Side-chain swaps in a nanobody against a DUF1883 protein

The target is a bacterial DUF1883 domain-containing protein, or possibly one domain of it: MKYLHEEFDCAGGETVRVDLNKQANVRLLDDNNYRHFRSGGRYRCGGGLAKTTPVLLTVPNAGRWHVVVDLGGYAGSVRASITLLN

The starting binder is a nanobody: QVQLQESGGGLVMTGGSLRLSCAVSGRTGGSLTVAWFRQAPGKEREFVSGMYWNDGTAYSADSVKDRFTISRDKTKNTVYLQMNSLKPEDTAVYYCAASKWLELNFSDTEEDDYYWGQGTQVTVSS

Predicted complex (target, then binder):
């Protein structure tokens, strides 16, 4: 499955802002769950299908966090701008 | 604002190689696409190669994908274009460009949000 990806080293409590040009899934994953996501395993994430933009997601705790934007395996394209707010 | 400074252009013989550099400064953090474009005299500017800065995912135009390689060094805040097996038709001004937008496929279709460097001349002689 194709996806857009960005990562941040976080302290916890930051807000991730994602701007989109159309509806897409926006997922927030810790490092462990991102590894599972990449391998096609079971994973947990914040976020979900975004019908409006910007998407704001709160980073729950310290660590490396990953933001994934995807179309759930459907064809098409999407543009995303991903920013960590403090 | 993101600022871009190209270097490494020059005159080279057919079959030769050059490496272009693009120093990236003024980043505010977050997502960044960095790409190379080129414009030959009397032609439209065209996409050459691009990458997502943070994860290094890269894409090149079909016309150059076997000869040109984009890369970056995060510690030097620099993007590179390695150009091998150069041909006279590669003669152009090469521009480094950057955008806060990521796209599933790299393309030259969304240039409106790009910040542009000044360009560096590459001349390939017979």
């Amino acid at each position: 499955m194709k996806y857009l990806h960005e990562e941040f080293d976080c302290a916890g409590g930051e807000t991730v802002r994602v701007d989109l040009n159309k509806q897409a899934n926006v997922r927030l994953l810790d490092d462990n769950n991102y590894r599972h996501f990449r391998s096609g395993g079971r994973y947990r994430c914040g976020g979900g299908l975004a019908k409006t933009t910007p998407v704001l997601l709160t980073v729950p705790n310290a660590g490396r966090w990953h933001v994934v934007v995807d179309l759930g395996g459907y064809a098409g394209s999407v543009r995303a701008s991903i920013t960590l707010l403090n | 604002q993101v600022q871009l400074q190209e270097s490494g252009g020059g005159l080279v013989m057919t079959g030769g190689s050059l490496r272009l550099s693009c120093a990236v400064s003024g980043r505010t953090g977050g997502s960044l696409t960095v790409a190379w474009f080129r414009q030959a005299p009397g032609k439209e500017r065209e996409f050459v190669s691009g990458m997502y800065w943070n994860d290094g995912t890269a894409y090149s135009a079909d016309s150059v994908k076997d000869r040109f390689t984009i890369s970056r060094d995060k510690t030097k805040n620099t993007v590179y274009l390695q150009m091998n097996s150069l041909k006279p038709e590669d003669t152009a001004v090469y521009y480094c460009a950057a955008s806060k937008w990521l796209e599933l496929n790299f393309s030259d279709t969304e240039e409106d949000d790009y910040y542009w460097g000044q360009g560096t001349q590459v001349t390939v002689s017979s």

The site consists mostly of target strands. The nanobody's CDR3 loop lies along target residues 78 to 81 and reaches Leu4, while CDR1 meets target Ile82 and CDR2 meets target Glu6. Numbering runs sequentially along each chain, not by an antibody scheme. Every structure and effect on binding here comes from computation, not experiment. Each mutant is made from, and compared with, the best design so far, called the parent.

In the binder, Gly30 grazes target Glu6, Phe8, Ile82 and Thr83, while Leu102 rests on target Leu4 and shares a backbone hydrogen bond with Ala80. Does G30N with L102D retain, exceed or fall short of the parent's predicted binding? It falls far short. No reliable binding arrangement emerges. A charged aspartate may suit the greasy Leu4 poorly, though either swap could be responsible.

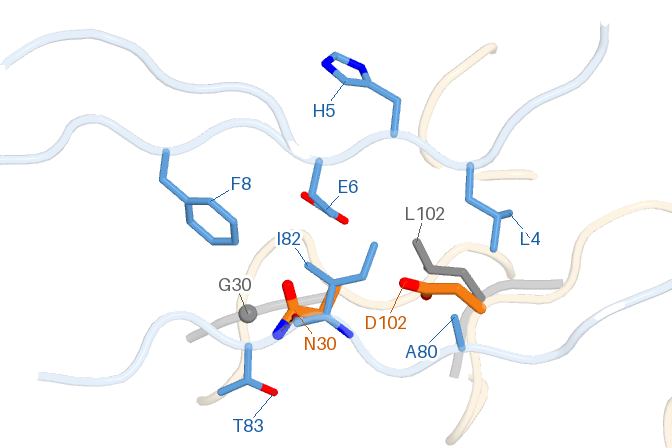
L102D and G30N near target Leu4, Phe8, Ala80 and Ile82, with old side chains gray, new ones orange and target residues blue. Throughout, dashed lines are the polar contacts of just the one model drawn; the discussion ignores those that don't recur across predictions.

The swaps L102W and D113E replace the same leucine and an aspartate that forms a salt bridge with target Arg79. Do they give the target a stronger predicted partner? No, a much weaker one. The complex is too uncertain to read, but tryptophan may be too bulky here.

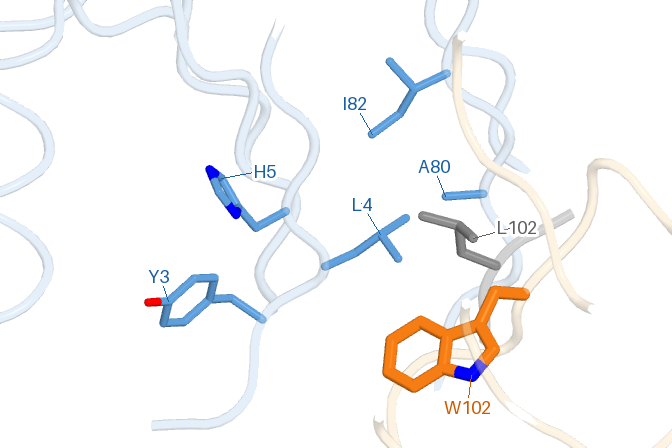
L102W beside target Leu4, Ala80 and Ile82.

Binder Glu103 also lies against target Arg79 in a salt bridge. With L102R and E103R, is predicted binding stronger or weaker? Weaker. The model finds no dependable placement. Two added positive charges near Arg79 are a plausible, unproven cause.

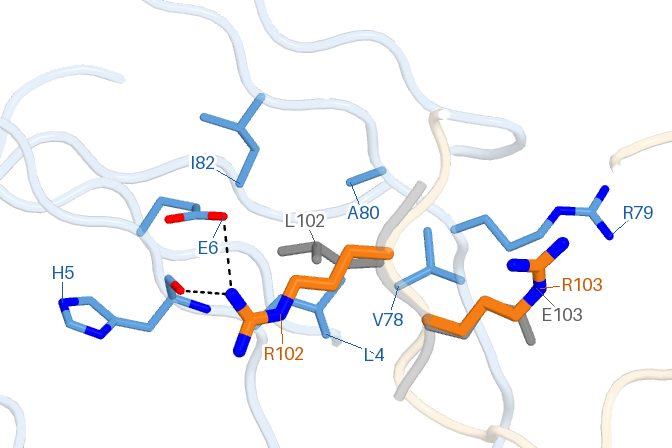
L102R and E103R near target Leu4, Arg79 and Ala80.

On its own, L102F keeps the side chain against target Leu4 hydrophobic. Is this mutant modelled as a weaker or stronger partner? Weaker, it appears. Without a trustworthy structure the reason is unclear, but this parent does not readily accept the ring.

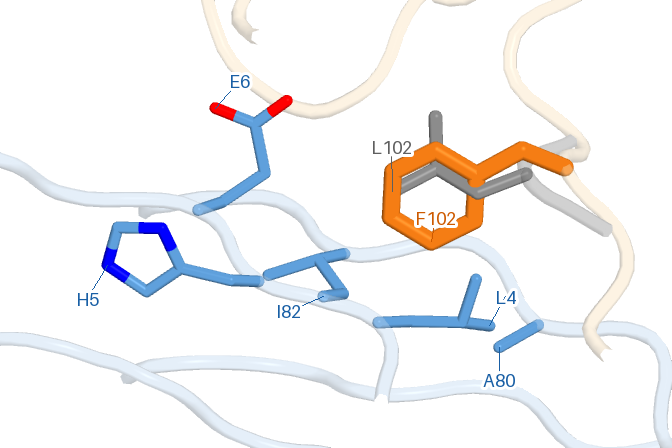
L102F beside target Leu4, Glu6, Ala80 and Ile82.

The pair G30D and N105S alters the lightly touching glycine and an asparagine hydrogen-bonded to target Lys2. Is predicted binding worse than the parent's? Yes, far worse. No convincing complex forms, so losing the Lys2 bond is only a possible explanation.

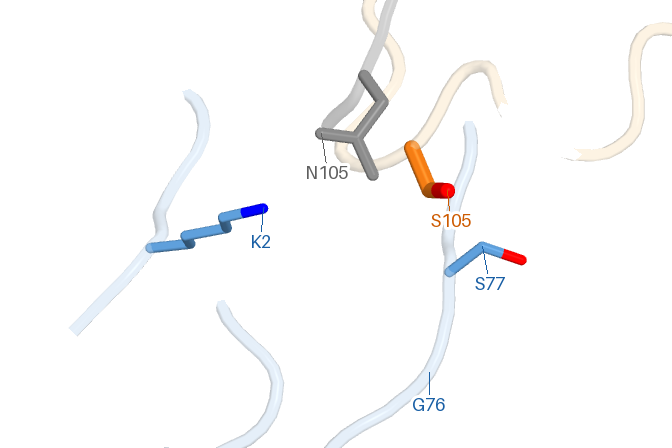
N105S near target Lys2, Gly76 and Ser77.

Binder Ser31 hydrogen-bonds to the backbone of target Ile82, and binder Leu104 nestles among target Lys2, Tyr3, Leu4, Leu71 and Val78. What is the call on S31G with L104T: keep, cut or indifferent? Cut, as predicted binding worsens greatly. The placement becomes uncertain. Glycine lacks serine's hydroxyl, and threonine probably fills the hydrophobic patch poorly.

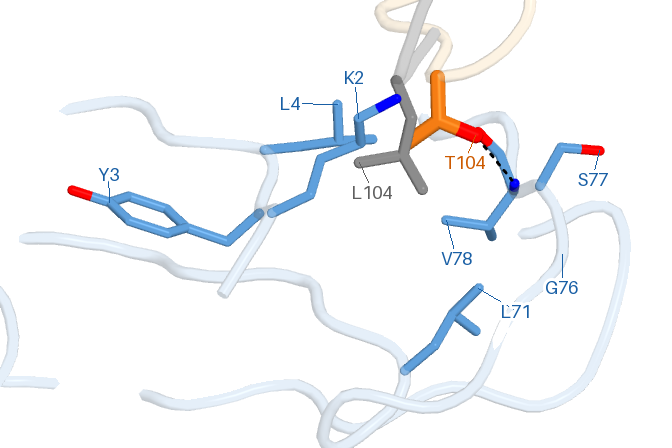
L104T among target Lys2, Tyr3, Leu4, Leu71 and Val78.

Binder Thr57 has no lasting target contact, and binder Lys100 leans on target Ser81. Does T57G with K100N retain, exceed or fall short of the parent's computed binding? It roughly retains it. Gly57 stays clear, and Asn100 makes a hydrogen bond to Ser81 involving backbone. Neither old side chain seems essential, and the parent stays.

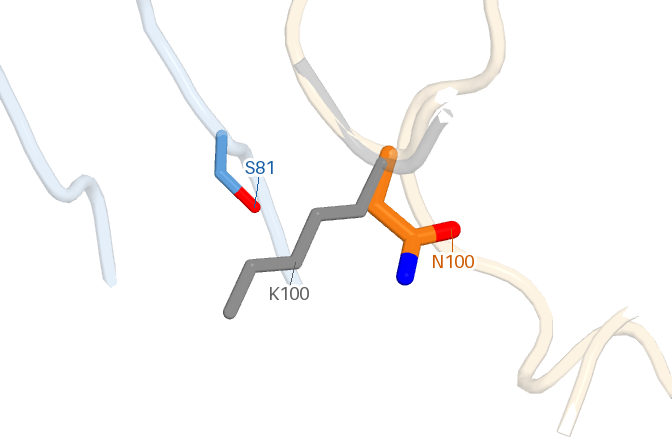
K100N beside target Ser81.

The swap E111R reverses the charge of a binder residue with no regular target contact. Does it make a stronger predicted partner? Yes, and this mutant becomes the parent. Arg111 lies against target Arg79 despite their like charges, binder Glu110 loses its salt bridge there, and binder Leu104 gains a backbone hydrogen bond to target Ser77. Arginines can stack, or the loop may settle differently, but the contacts do not clearly explain the gain.

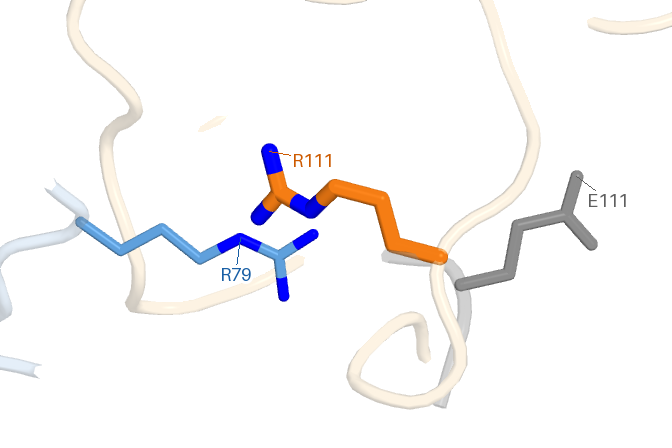
E111R beside target Arg79.

In this parent, Gly30 skims target Phe8, Ile82 and Thr83, and Ser31 touches target Glu6 while bonding to Ile82. With G30L and S31K, is predicted binding stronger or weaker? Much weaker. No credible arrangement is found. Larger side chains may crowd CDR1 away from the target strand.

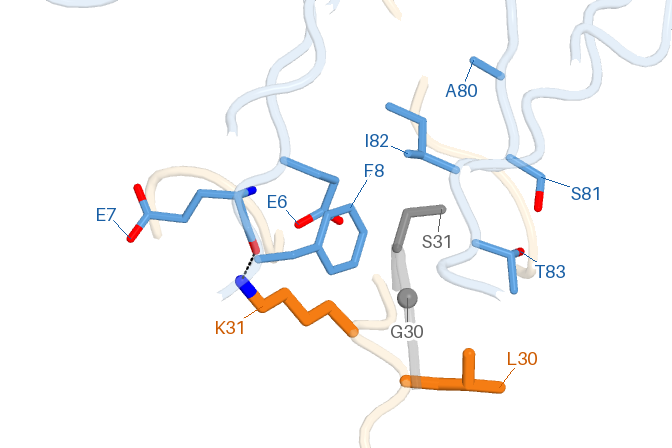
S31K and G30L near target Glu6, Phe8, Ile82 and Thr83.

The swaps S31A and N105G trim that serine and an asparagine now hydrogen-bonded to target Lys2 and the Gly76 backbone. Is the modelled partner weaker or stronger? Far weaker, it appears. Ala31 keeps the backbone pairing with Ile82 but lacks the hydroxyl's bond, and Gly105 only brushes target Gly76 and Ser77. Lost polar contacts at both positions probably contribute.

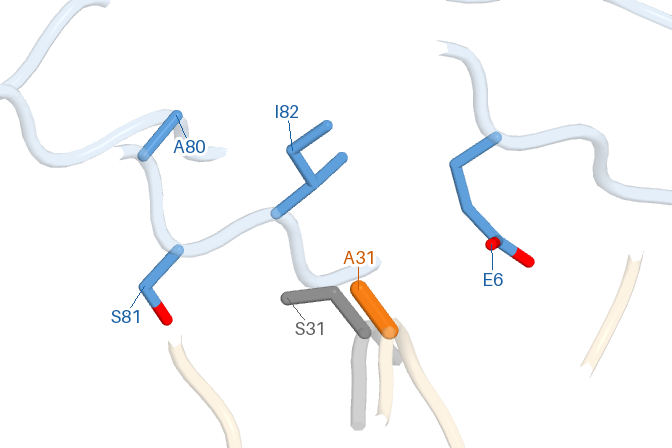
S31A near target Glu6 and Ile82.

Binder Leu102 still meets target Leu4 and Ala80, and binder Glu103 still pairs with target Arg79. Is L102Y with E103I predicted to bind worse? Yes, it is worse. Tyr102 keeps leucine's contacts and adds a hydrogen bond to target Glu6, but Ile103 touches Arg79 without a salt bridge. That loss, with slipped contacts elsewhere, may outweigh the new bond.

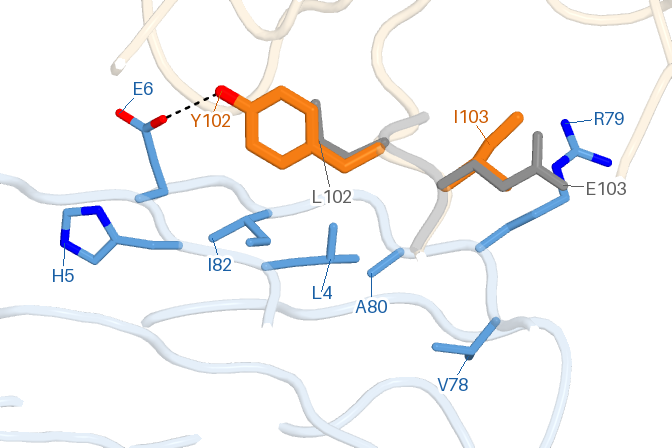
L102Y and E103I near target Leu4, Glu6, Arg79 and Ala80.

The pair G30D and E103D changes the glycine near target Thr83 and shortens the acid paired with target Arg79. Keep, cut or indifferent? Indifferent, as predicted binding is about flat, so the parent stays. Asp30 hydrogen-bonds to Thr83, and Asp103 preserves the salt bridge. This casts suspicion on N105S in the earlier G30D mutant, although the parents differ.

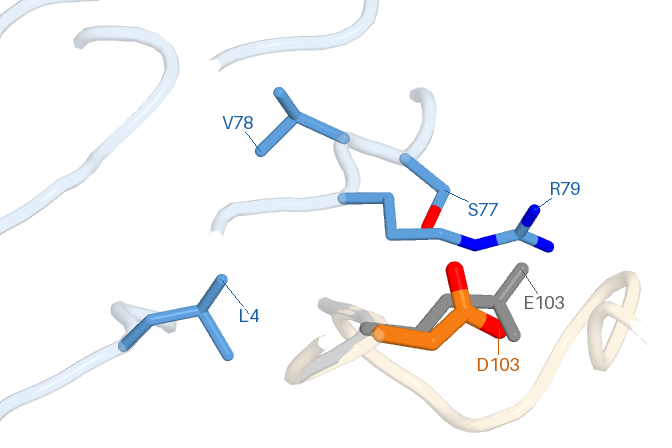
E103D near target Ser77, Val78 and Arg79.

Binder Gly29 only just reaches target Thr83, as binder Asp55 does target His5. Does G29K with D55R retain, exceed or fall short of the parent's predicted binding? It exceeds it, and both swaps are carried forward. Lys29 rests against target Leu84 and pairs with its backbone, while Arg55 settles on His5. The longer CDR1 pairing may help, but this mutant cannot apportion credit.

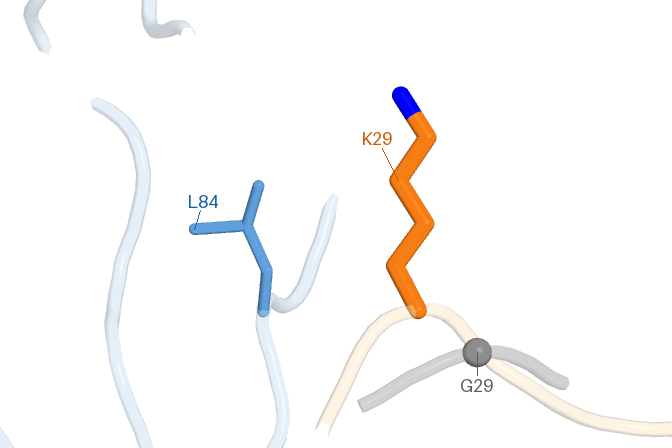
G29K beside target Leu84.

Binder Ser31 remains bonded to target Ile82, while binder Asp113 now hardly reaches target Arg79. Do S31L and D113E give a stronger predicted partner? No, a much weaker one. Leu31 has no persistent target contact, Lys29 loses target Leu84, and Glu113 remains marginal. The bulkier residue at 31 probably dislodges CDR1.

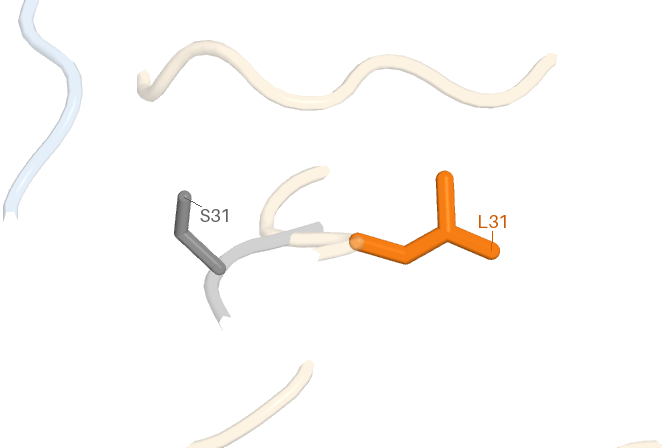
S31L with the old binder laid onto the new pose, where no target residue is close enough to be drawn.

The swap R111S removes the binder's positive charge near target Arg79. Is predicted binding stronger or weaker? Much weaker. Ser111 makes no stable target contact, and binder Asn105 loses a backbone hydrogen bond to target Ser77. Arginine itself therefore seems to matter, beyond removing the original glutamate, perhaps by shaping CDR3.

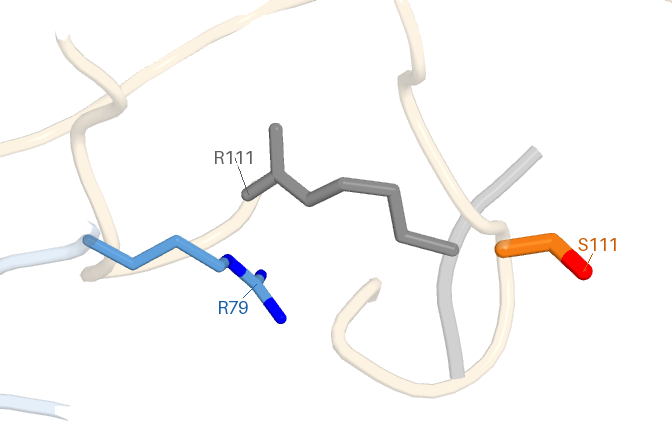
R111S near target Arg79.

The swaps L102F and N105Y replace the leucine at target Leu4 and Ala80 and the asparagine bonded to target Lys2, Gly76 and Ser77. Is the modelled partner weaker or stronger? Stronger, it appears, and this becomes the parent. Phe102 keeps its backbone bond and spreads across target Leu4, Glu6, Ala80 and Ile82. Tyr105 lies against Lys2 and Ser77, and binder Arg55 gains a hydrogen bond to target Tyr34. Broader packing may compensate for asparagine's lost bonds. Since L102F alone hurt the starting design, the gain may depend on Tyr105 or the intervening swaps.

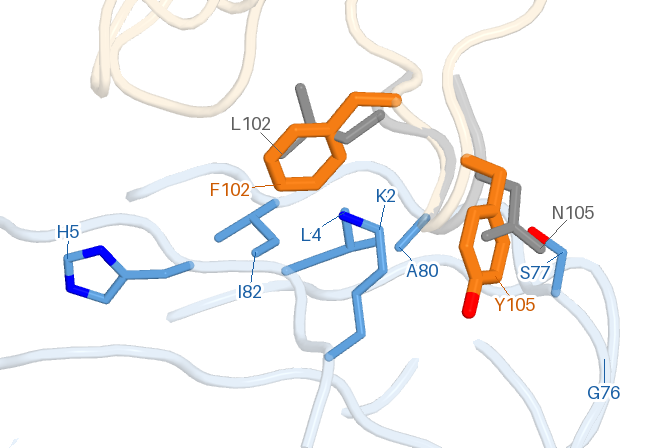
L102F and N105Y near target Lys2, Leu4, Ser77, Ala80 and Ile82.

Binder Lys29 now touches target Phe8 as well as Leu84, and binder Ser31 holds target Ile82. Is K29Q with S31A predicted to bind worse? Yes, far worse. The complex cannot be placed reliably. Both swaps disturb CDR1's grip, and losing serine's hydroxyl is again a suspect.

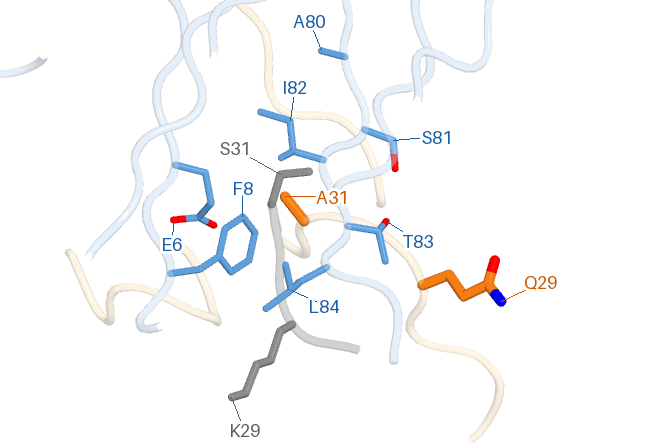
S31A and K29Q near target Phe8, Ile82 and Leu84.

The swap R55G removes the binder side chain touching target His5 and Tyr34. Keep, cut or indifferent? Indifferent, as predicted binding is about level, and Arg55 stays. Gly55 is out of contact, while binder Phe102 picks up His5. Arg55 seems dispensable here, suggesting that G29K supplied more of their shared gain.

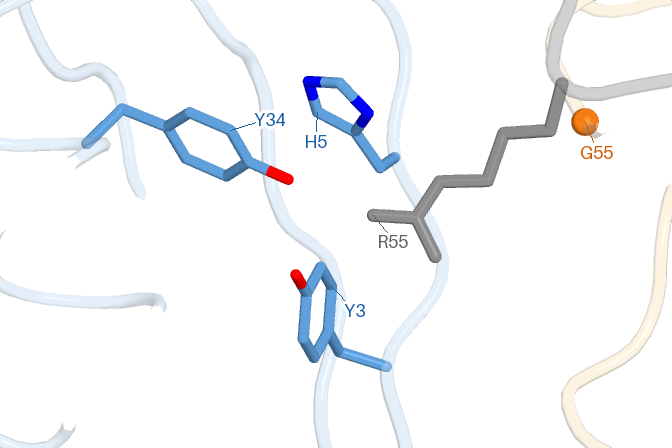
R55G near target Tyr3, His5 and Tyr34.

The best design carries G29K, D55R, L102F, N105Y and E111R, and is predicted to bind far better than the start, with a confidently modelled interface: QVQLQESGGGLVMTGGSLRLSCAVSGRTKGSLTVAWFRQAPGKEREFVSGMYWNRGTAYSADSVKDRFTISRDKTKNTVYLQMNSLKPEDTAVYYCAASKWFELYFSDTERDDYYWGQGTQVTVSS

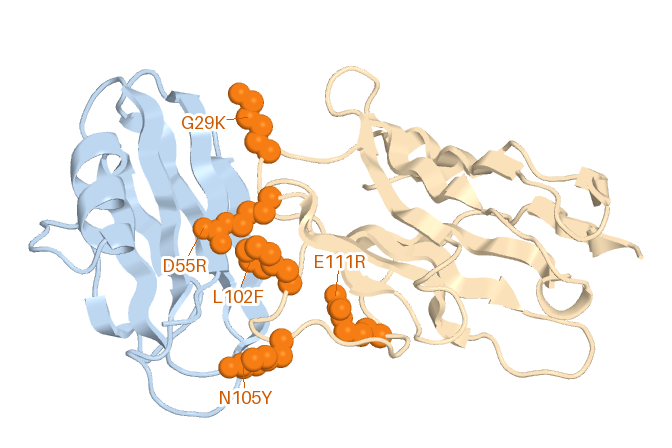
The final complex, with the target pale blue, the binder pale orange and side chains that differ from the start as orange spheres.

The predictions favor a binder that pairs backbone to backbone along the target strand, with Leu104 at target Val78, Phe102 at Ala80, Ser31 at Ile82 and Lys29 at Leu84. Position 31 seems to need serine's small size and hydroxyl, since every replacement fared badly, though always alongside another swap. Hydrophobic packing comes from Leu104 and the untested Trp101, with Phe102 and Tyr105 favored together in the improved background. Near target Arg79, the predictions support an acid at 103, aspartate at 113 and, less obviously, arginine at 111. Binder positions 55, 57 and 100 look tolerant. The changes to avoid are bulk at 31, charge or tryptophan at 102, and smaller side chains at 104, 105 or 111, though among these only R111S was tested alone.